Scientist: Which surface does this 78-residue minibinder cover on its target, a hemerythrin domain-containing protein from Propionibacteriales?

Target: MDEHFEMLDLSGDIRHCLVSGDHRRAARLLDVLGDRLAPHARREERGIFAALREKDEFVEELRGLEEEHAAFDEILAGLDPGTTDFPGRVLALLDDLSLHIDRENLGIFPIAVVTLGASGWDLVAEAGEEGAVGVSQAHRG

Starting binder: PFEEFKRIVLRALRESGDPREEFARRSFEEIERFFAGNEDNADFVFNLLLKLIEKGKDPREVFFFFLFFFRYYRPRRQ

Colleague: It covers a mostly helical face, mainly with its own third and fourth helices. The target offers a hydrophobic patch around Leu106, Pro110, Ile111 and Val114, bordered by the charged Glu57, Glu61, Asp102 and Arg103. All structures and binding outcomes here are computed, and none comes from an assay.

Scientist: Each step is compared with the parent, the best design so far. What does N41W/F69N do?

Colleague: Computed binding goes down sharply. Binder Asn41, in helix 3, hydrogen-bonds to target Arg103 and the Leu99 backbone, while binder Phe69, in helix 4, rests on target Pro110. The variant cannot be placed reliably. Tryptophan may be too bulky here, but the two edits cannot be separated.

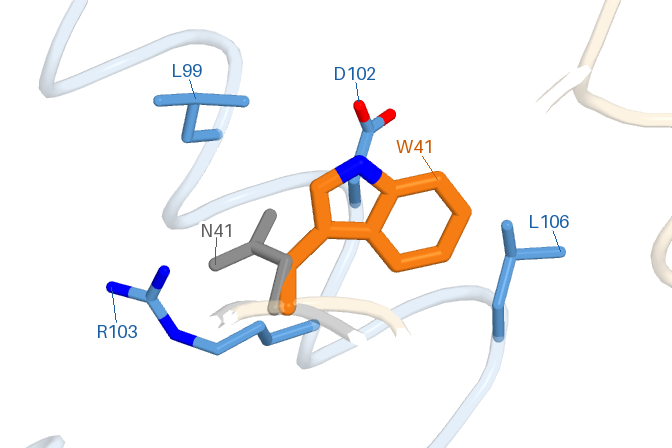
N41W is shown near target Leu99, Asp102, Arg103 and Leu106, with the old side chain gray, the new one orange and target residues blue. Each close-up shows one of several predicted models, with close polar atoms joined by dashes; some don't hold up in repeat predictions, and the text doesn't count them.

Scientist: What about F44Q/L48E?

Colleague: It is strongly disfavored by the calculation. In helix 3, Phe44 lies against target Glu61, Leu65, Arg103 and Ile108, and binder Leu48 against target Phe58, Glu61, Gly107, Ile108 and Ile111. No trustworthy arrangement emerges for the variant. Plausibly, two polar side chains cover this largely greasy surface poorly, especially with an acid near Glu61.

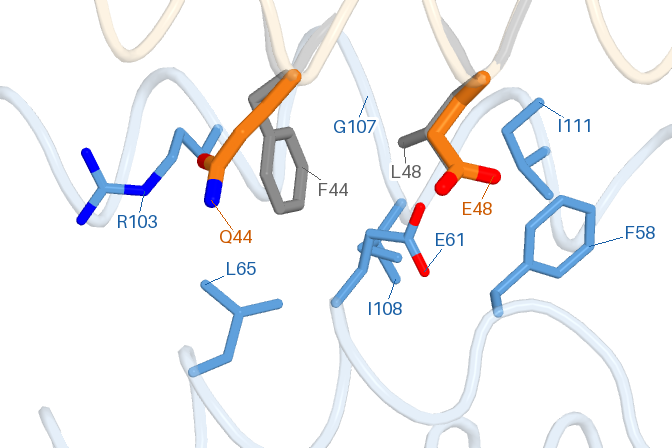
F44Q/L48E is overlaid on the parent's pose, near target Phe58, Glu61, Leu65, Ile108 and Ile111.

Scientist: And N38I/F44L?

Colleague: It is predicted to be harmless, without gain, so the parent stays. Leu44 keeps only target Arg103 of the ring's partners, while Ile38, in a binder loop, settles on target Leu99, which asparagine only grazes. The binder also shifts, so gains and losses may cancel.

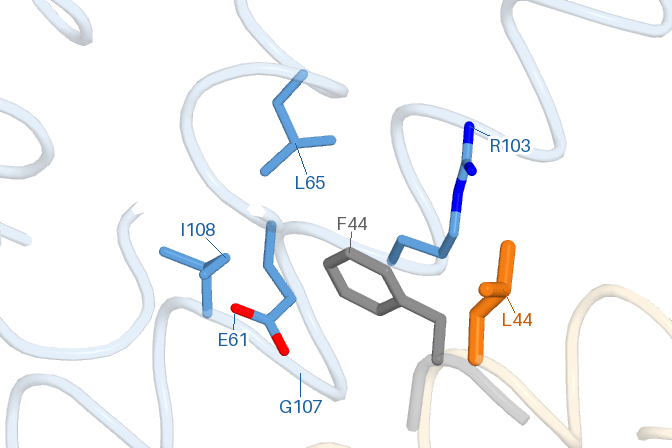
F44L is shown with target Glu61, Leu65, Arg103 and Ile108.

Scientist: How does L49F/K55E fare?

Colleague: Predicted affinity increases, and this becomes the parent. In helix 3, Leu49 hardly reaches target Ile111, whereas phenylalanine lies against both Pro110 and Ile111. Binder Glu55 replaces a salt bridge to target Glu57 with a pairing of like charges. The added hydrophobic packing probably outweighs that repulsion, though neither edit appears alone.

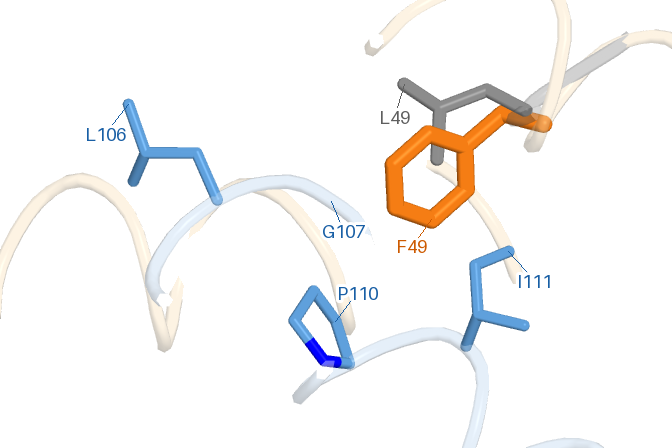
L49F is shown with target Leu106, Gly107, Pro110 and Ile111.

Scientist: What follows from E55K/R71L?

Colleague: The predicted effect is positive, and both edits carry forward. Restoring binder Lys55 restores the salt bridge to target Glu57. Position 71, in helix 4, has no lasting target contact with either side chain, but nearby Tyr73 gains packing on target Ile101 and Asp102 and a hydrogen bond to the latter. Charge matching is a plausible reason, as is an indirect effect of Leu71.

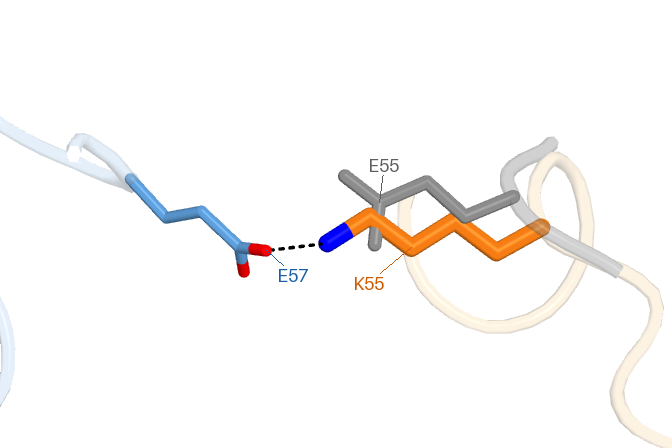
E55K is shown with target Glu57.

Scientist: What happens with N41P/F69S?

Colleague: Computed binding holds about level, and the parent stays. Binder Pro41 still touches target Leu99 but lacks asparagine's hydrogen bonds, so those seem dispensable. Binder Ser69 gives up the ring's packing on target Met1 and Pro110. New contacts from binder Tyr72 to target Gly131 and Ala132 may compensate.

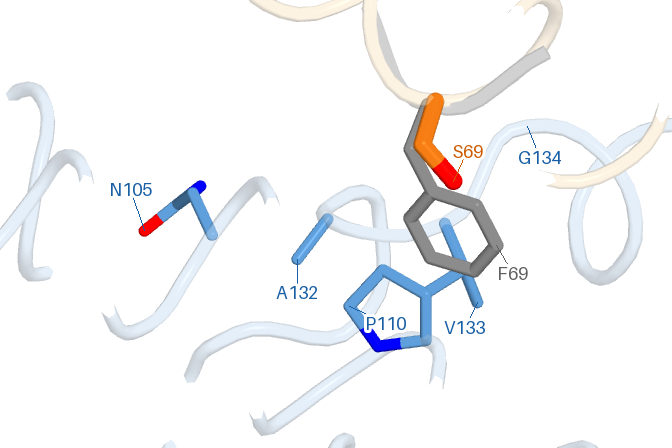
F69S is shown with the parent overlaid on the new pose, near target Asn105, Pro110 and Ala132.

Scientist: And F70N/R76M?

Colleague: Predicted affinity decreases greatly. The edited helix 4 positions keep their partners, target Leu106 for position 70 and Phe5 for 76, so their contacts do not explain it. However, binder Tyr73 loses its hold on target Phe5 and Ile101 and its hydrogen bond to Asp102, suggesting that this part of the helix sits less well.

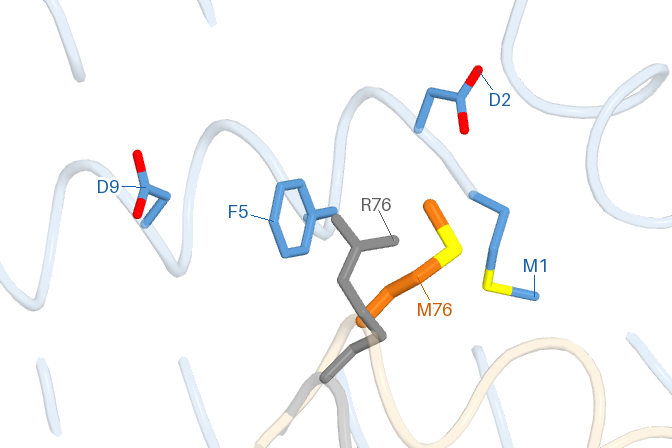
R76M is shown with target Met1, Asp2, Phe5 and Asp9.

Scientist: What does N38F/F44H give?

Colleague: The predicted effect is neutral, and neither edit is kept. Binder Phe38 meets target Leu99, as asparagine does in this parent. Binder His44 loses target Leu65 and Ile108 but hydrogen-bonds to Glu61, which loses its salt bridge with binder Lys51. This looks like an even trade.

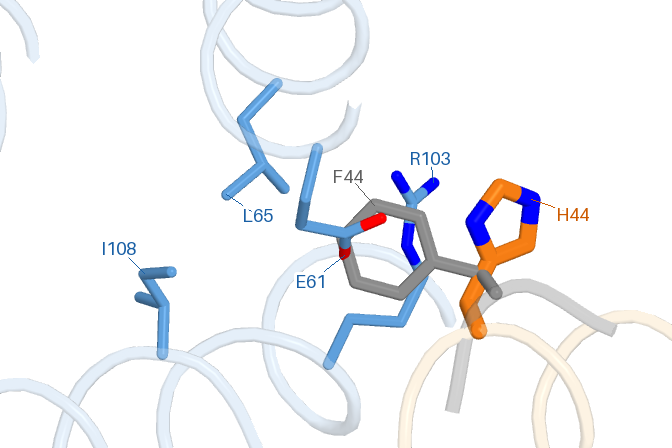
F44H is shown with target Glu61, Leu65, Arg103 and Ile108.

Scientist: How about F69S/Y72N?

Colleague: Predicted affinity is about unchanged, so the parent stands. Binder Ser69 still touches target Pro110 but not Met1, and binder Asn72 gives up tyrosine's contacts with target Met1 and Phe5. These two rings apparently contribute little by covering the target's N-terminus.

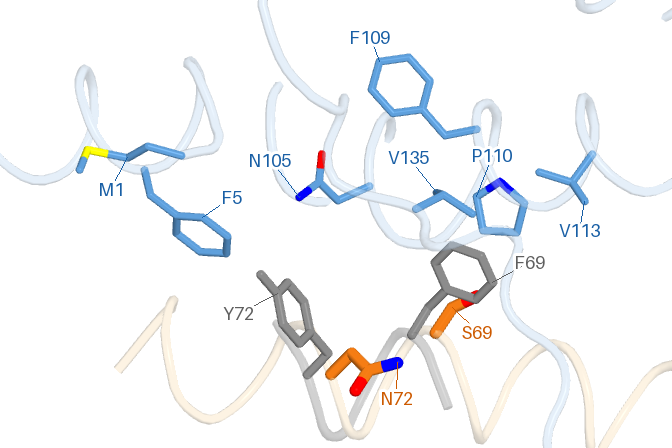
F69S/Y72N is shown with target Met1, Phe5, Asn105 and Pro110.

Scientist: And F34Y/R76G?

Colleague: This step is predicted to be harmful. In helix 2, Tyr34 gains a hydrogen bond to target Asp102 but loses phenylalanine's contact with Leu106. Binder Gly76 leaves target Phe5, and glycine may loosen the helix. Binder Tyr73 again loses target Ile101 and its hydrogen bond to Asp102. Either edit could be responsible.

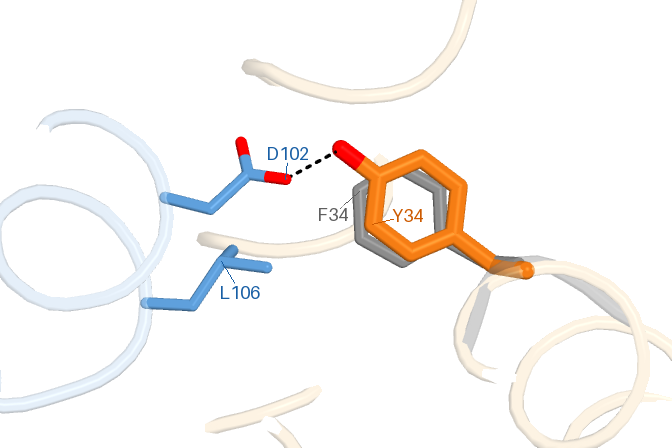
F34Y is shown with target Asp102 and Leu106.

Scientist: What comes of L48F/F65D?

Colleague: The predicted effect is strongly negative. Binder Phe48 keeps leucine's partners except target Gly107. In helix 4, Phe65 covers target Pro110, Val113 and Val114, while aspartate reaches only Val114. A charge against that nonpolar patch is probably costly, although the bulkier residue 48 may contribute.

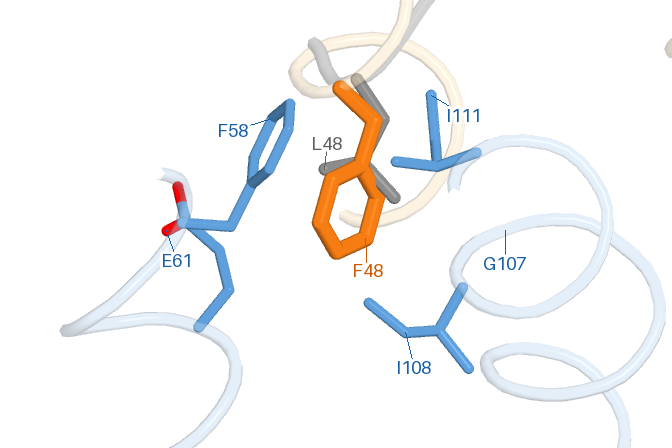
L48F is shown with target Phe58, Glu61, Gly107, Ile108 and Ile111.

Scientist: And L48M/F69V?

Colleague: The calculation has no real preference, so the parent remains. Binder Met48, flexible and hydrophobic, keeps all of leucine's partners. Binder Val69 only brushes target Asn105, Leu106 and Pro110, again suggesting that a ring is optional there.

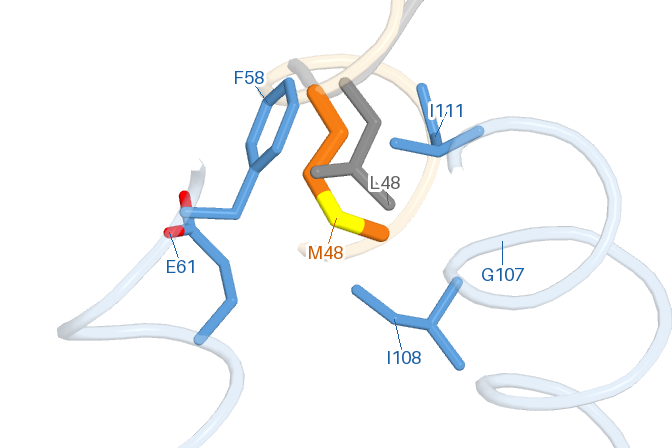
L48M is shown with target Phe58, Glu61, Gly107, Ile108 and Ile111.

Scientist: What does F69E/Y72V do?

Colleague: Computed binding barely moves, and neither edit is kept. Binder Glu69 lies against target Pro110, while binder Val72 makes no persistent contact. Position 69 accepts even a charge, perhaps because the carboxylate can stay in water.

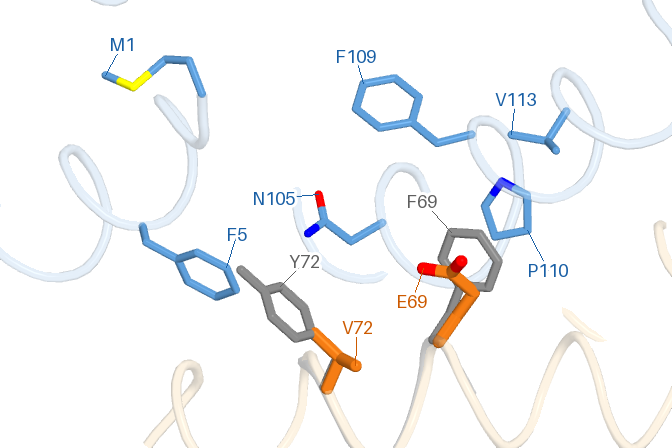
F69E/Y72V is shown with target Met1, Phe5, Asn105 and Pro110.

Scientist: How does F66H/R77K compare?

Colleague: It is predicted to be harmless, but does not displace the parent. Binder Phe66 only skims target Leu106, whereas histidine hydrogen-bonds to its backbone and contacts it and Pro110. Binder Lys77 preserves the salt bridge to target Asp102, touches Leu8 and hydrogen-bonds to Ser98. Losses elsewhere, including binder Lys55's salt bridge, may offset these gains.

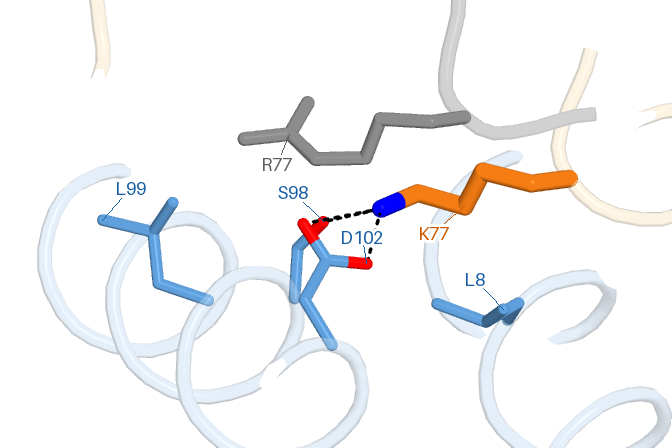
R77K is shown with target Leu8, Ser98, Leu99 and Asp102.

Scientist: What about F65V/F69N?

Colleague: Predicted affinity stays much the same, as does the parent. Binder Val65 still covers target Pro110, Val113 and Val114, so a small uncharged residue seems sufficient. Binder Asn69 touches target Pro110 and hydrogen-bonds to the Asn105 backbone. Its tolerance here casts suspicion on N41W in the first step, though the parent differs.

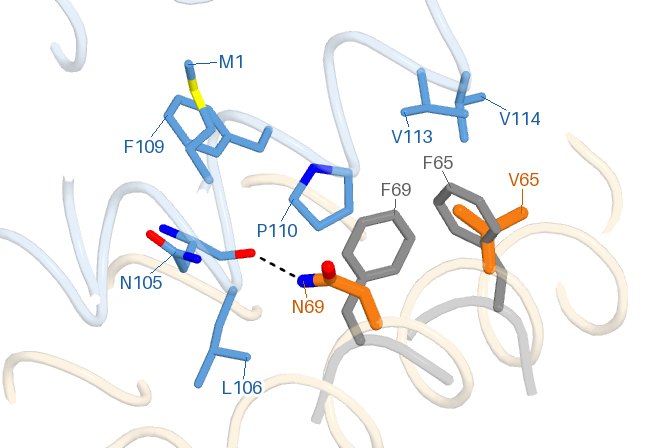
F65V/F69N is shown with target Asn105, Pro110, Val113 and Val114.

Scientist: And F65T/R74A?

Colleague: Computed binding goes up, and both edits are kept. Binder Thr65, branched like valine, retains target Pro110, Val113 and Val114. Position 74, in helix 4, has no stable target contact before or after. Binder Phe49, Leu52 and Lys57 gain target Gly107, Phe58 and Val114 respectively, but the same gains accompany the neutral F66H/R77K, so contacts do not settle the cause.

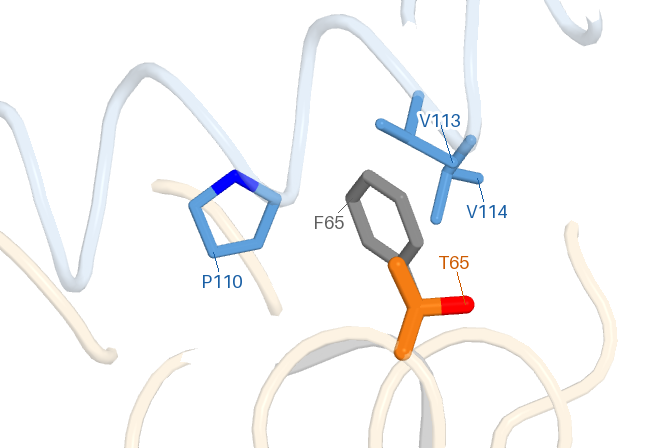
F65T is shown with the parent overlaid on the new pose, near target Pro110, Val113 and Val114.

Scientist: Which design ranks highest overall?

Colleague: That one, carrying L49F/F65T/R71L/R74A. The calculation favors it greatly over the start, and its interface is confidently predicted.

Its sequence: PFEEFKRIVLRALRESGDPREEFARRSFEEIERFFAGNEDNADFVFNLFLKLIEKGKDPREVFFTFLFFFLYYAPRRQ

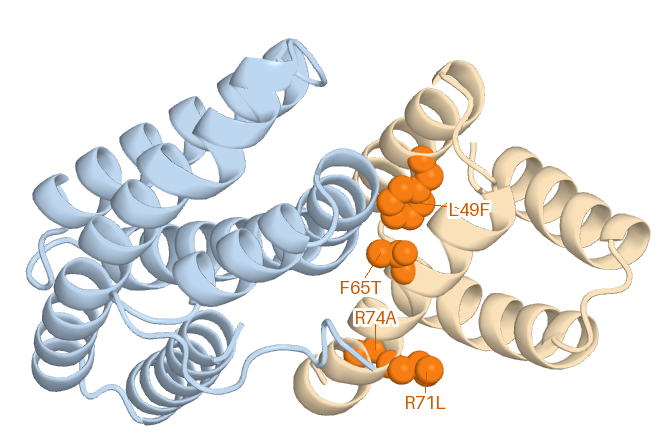
The whole final complex shows the target in pale blue and the binder in pale orange, with side chains that differ from the start as orange spheres.

Scientist: So what does this target want from a binder?

Colleague: Because edits come in pairs, these are inferences. The predictions favor hydrophobic coverage of target Phe58 and the stretch from Leu106 to Val114, with leucine or methionine at binder position 48, phenylalanine at 49 and an uncharged residue such as threonine at 65. Position 44 accepts phenylalanine, leucine or histidine.

At the rim, they favor binder Lys55 near target Glu57, and binder Tyr73 and a positive residue at 77 against target Asp102. Binder Phe34, Phe70 and Arg76 look worth keeping, as do Leu71 and Ala74 away from the target, while 69 and 72 are permissive.

They disfavor variants with acids at binder positions 48 or 65, tryptophan at 41, or edits that loosen Tyr73's hold on the target.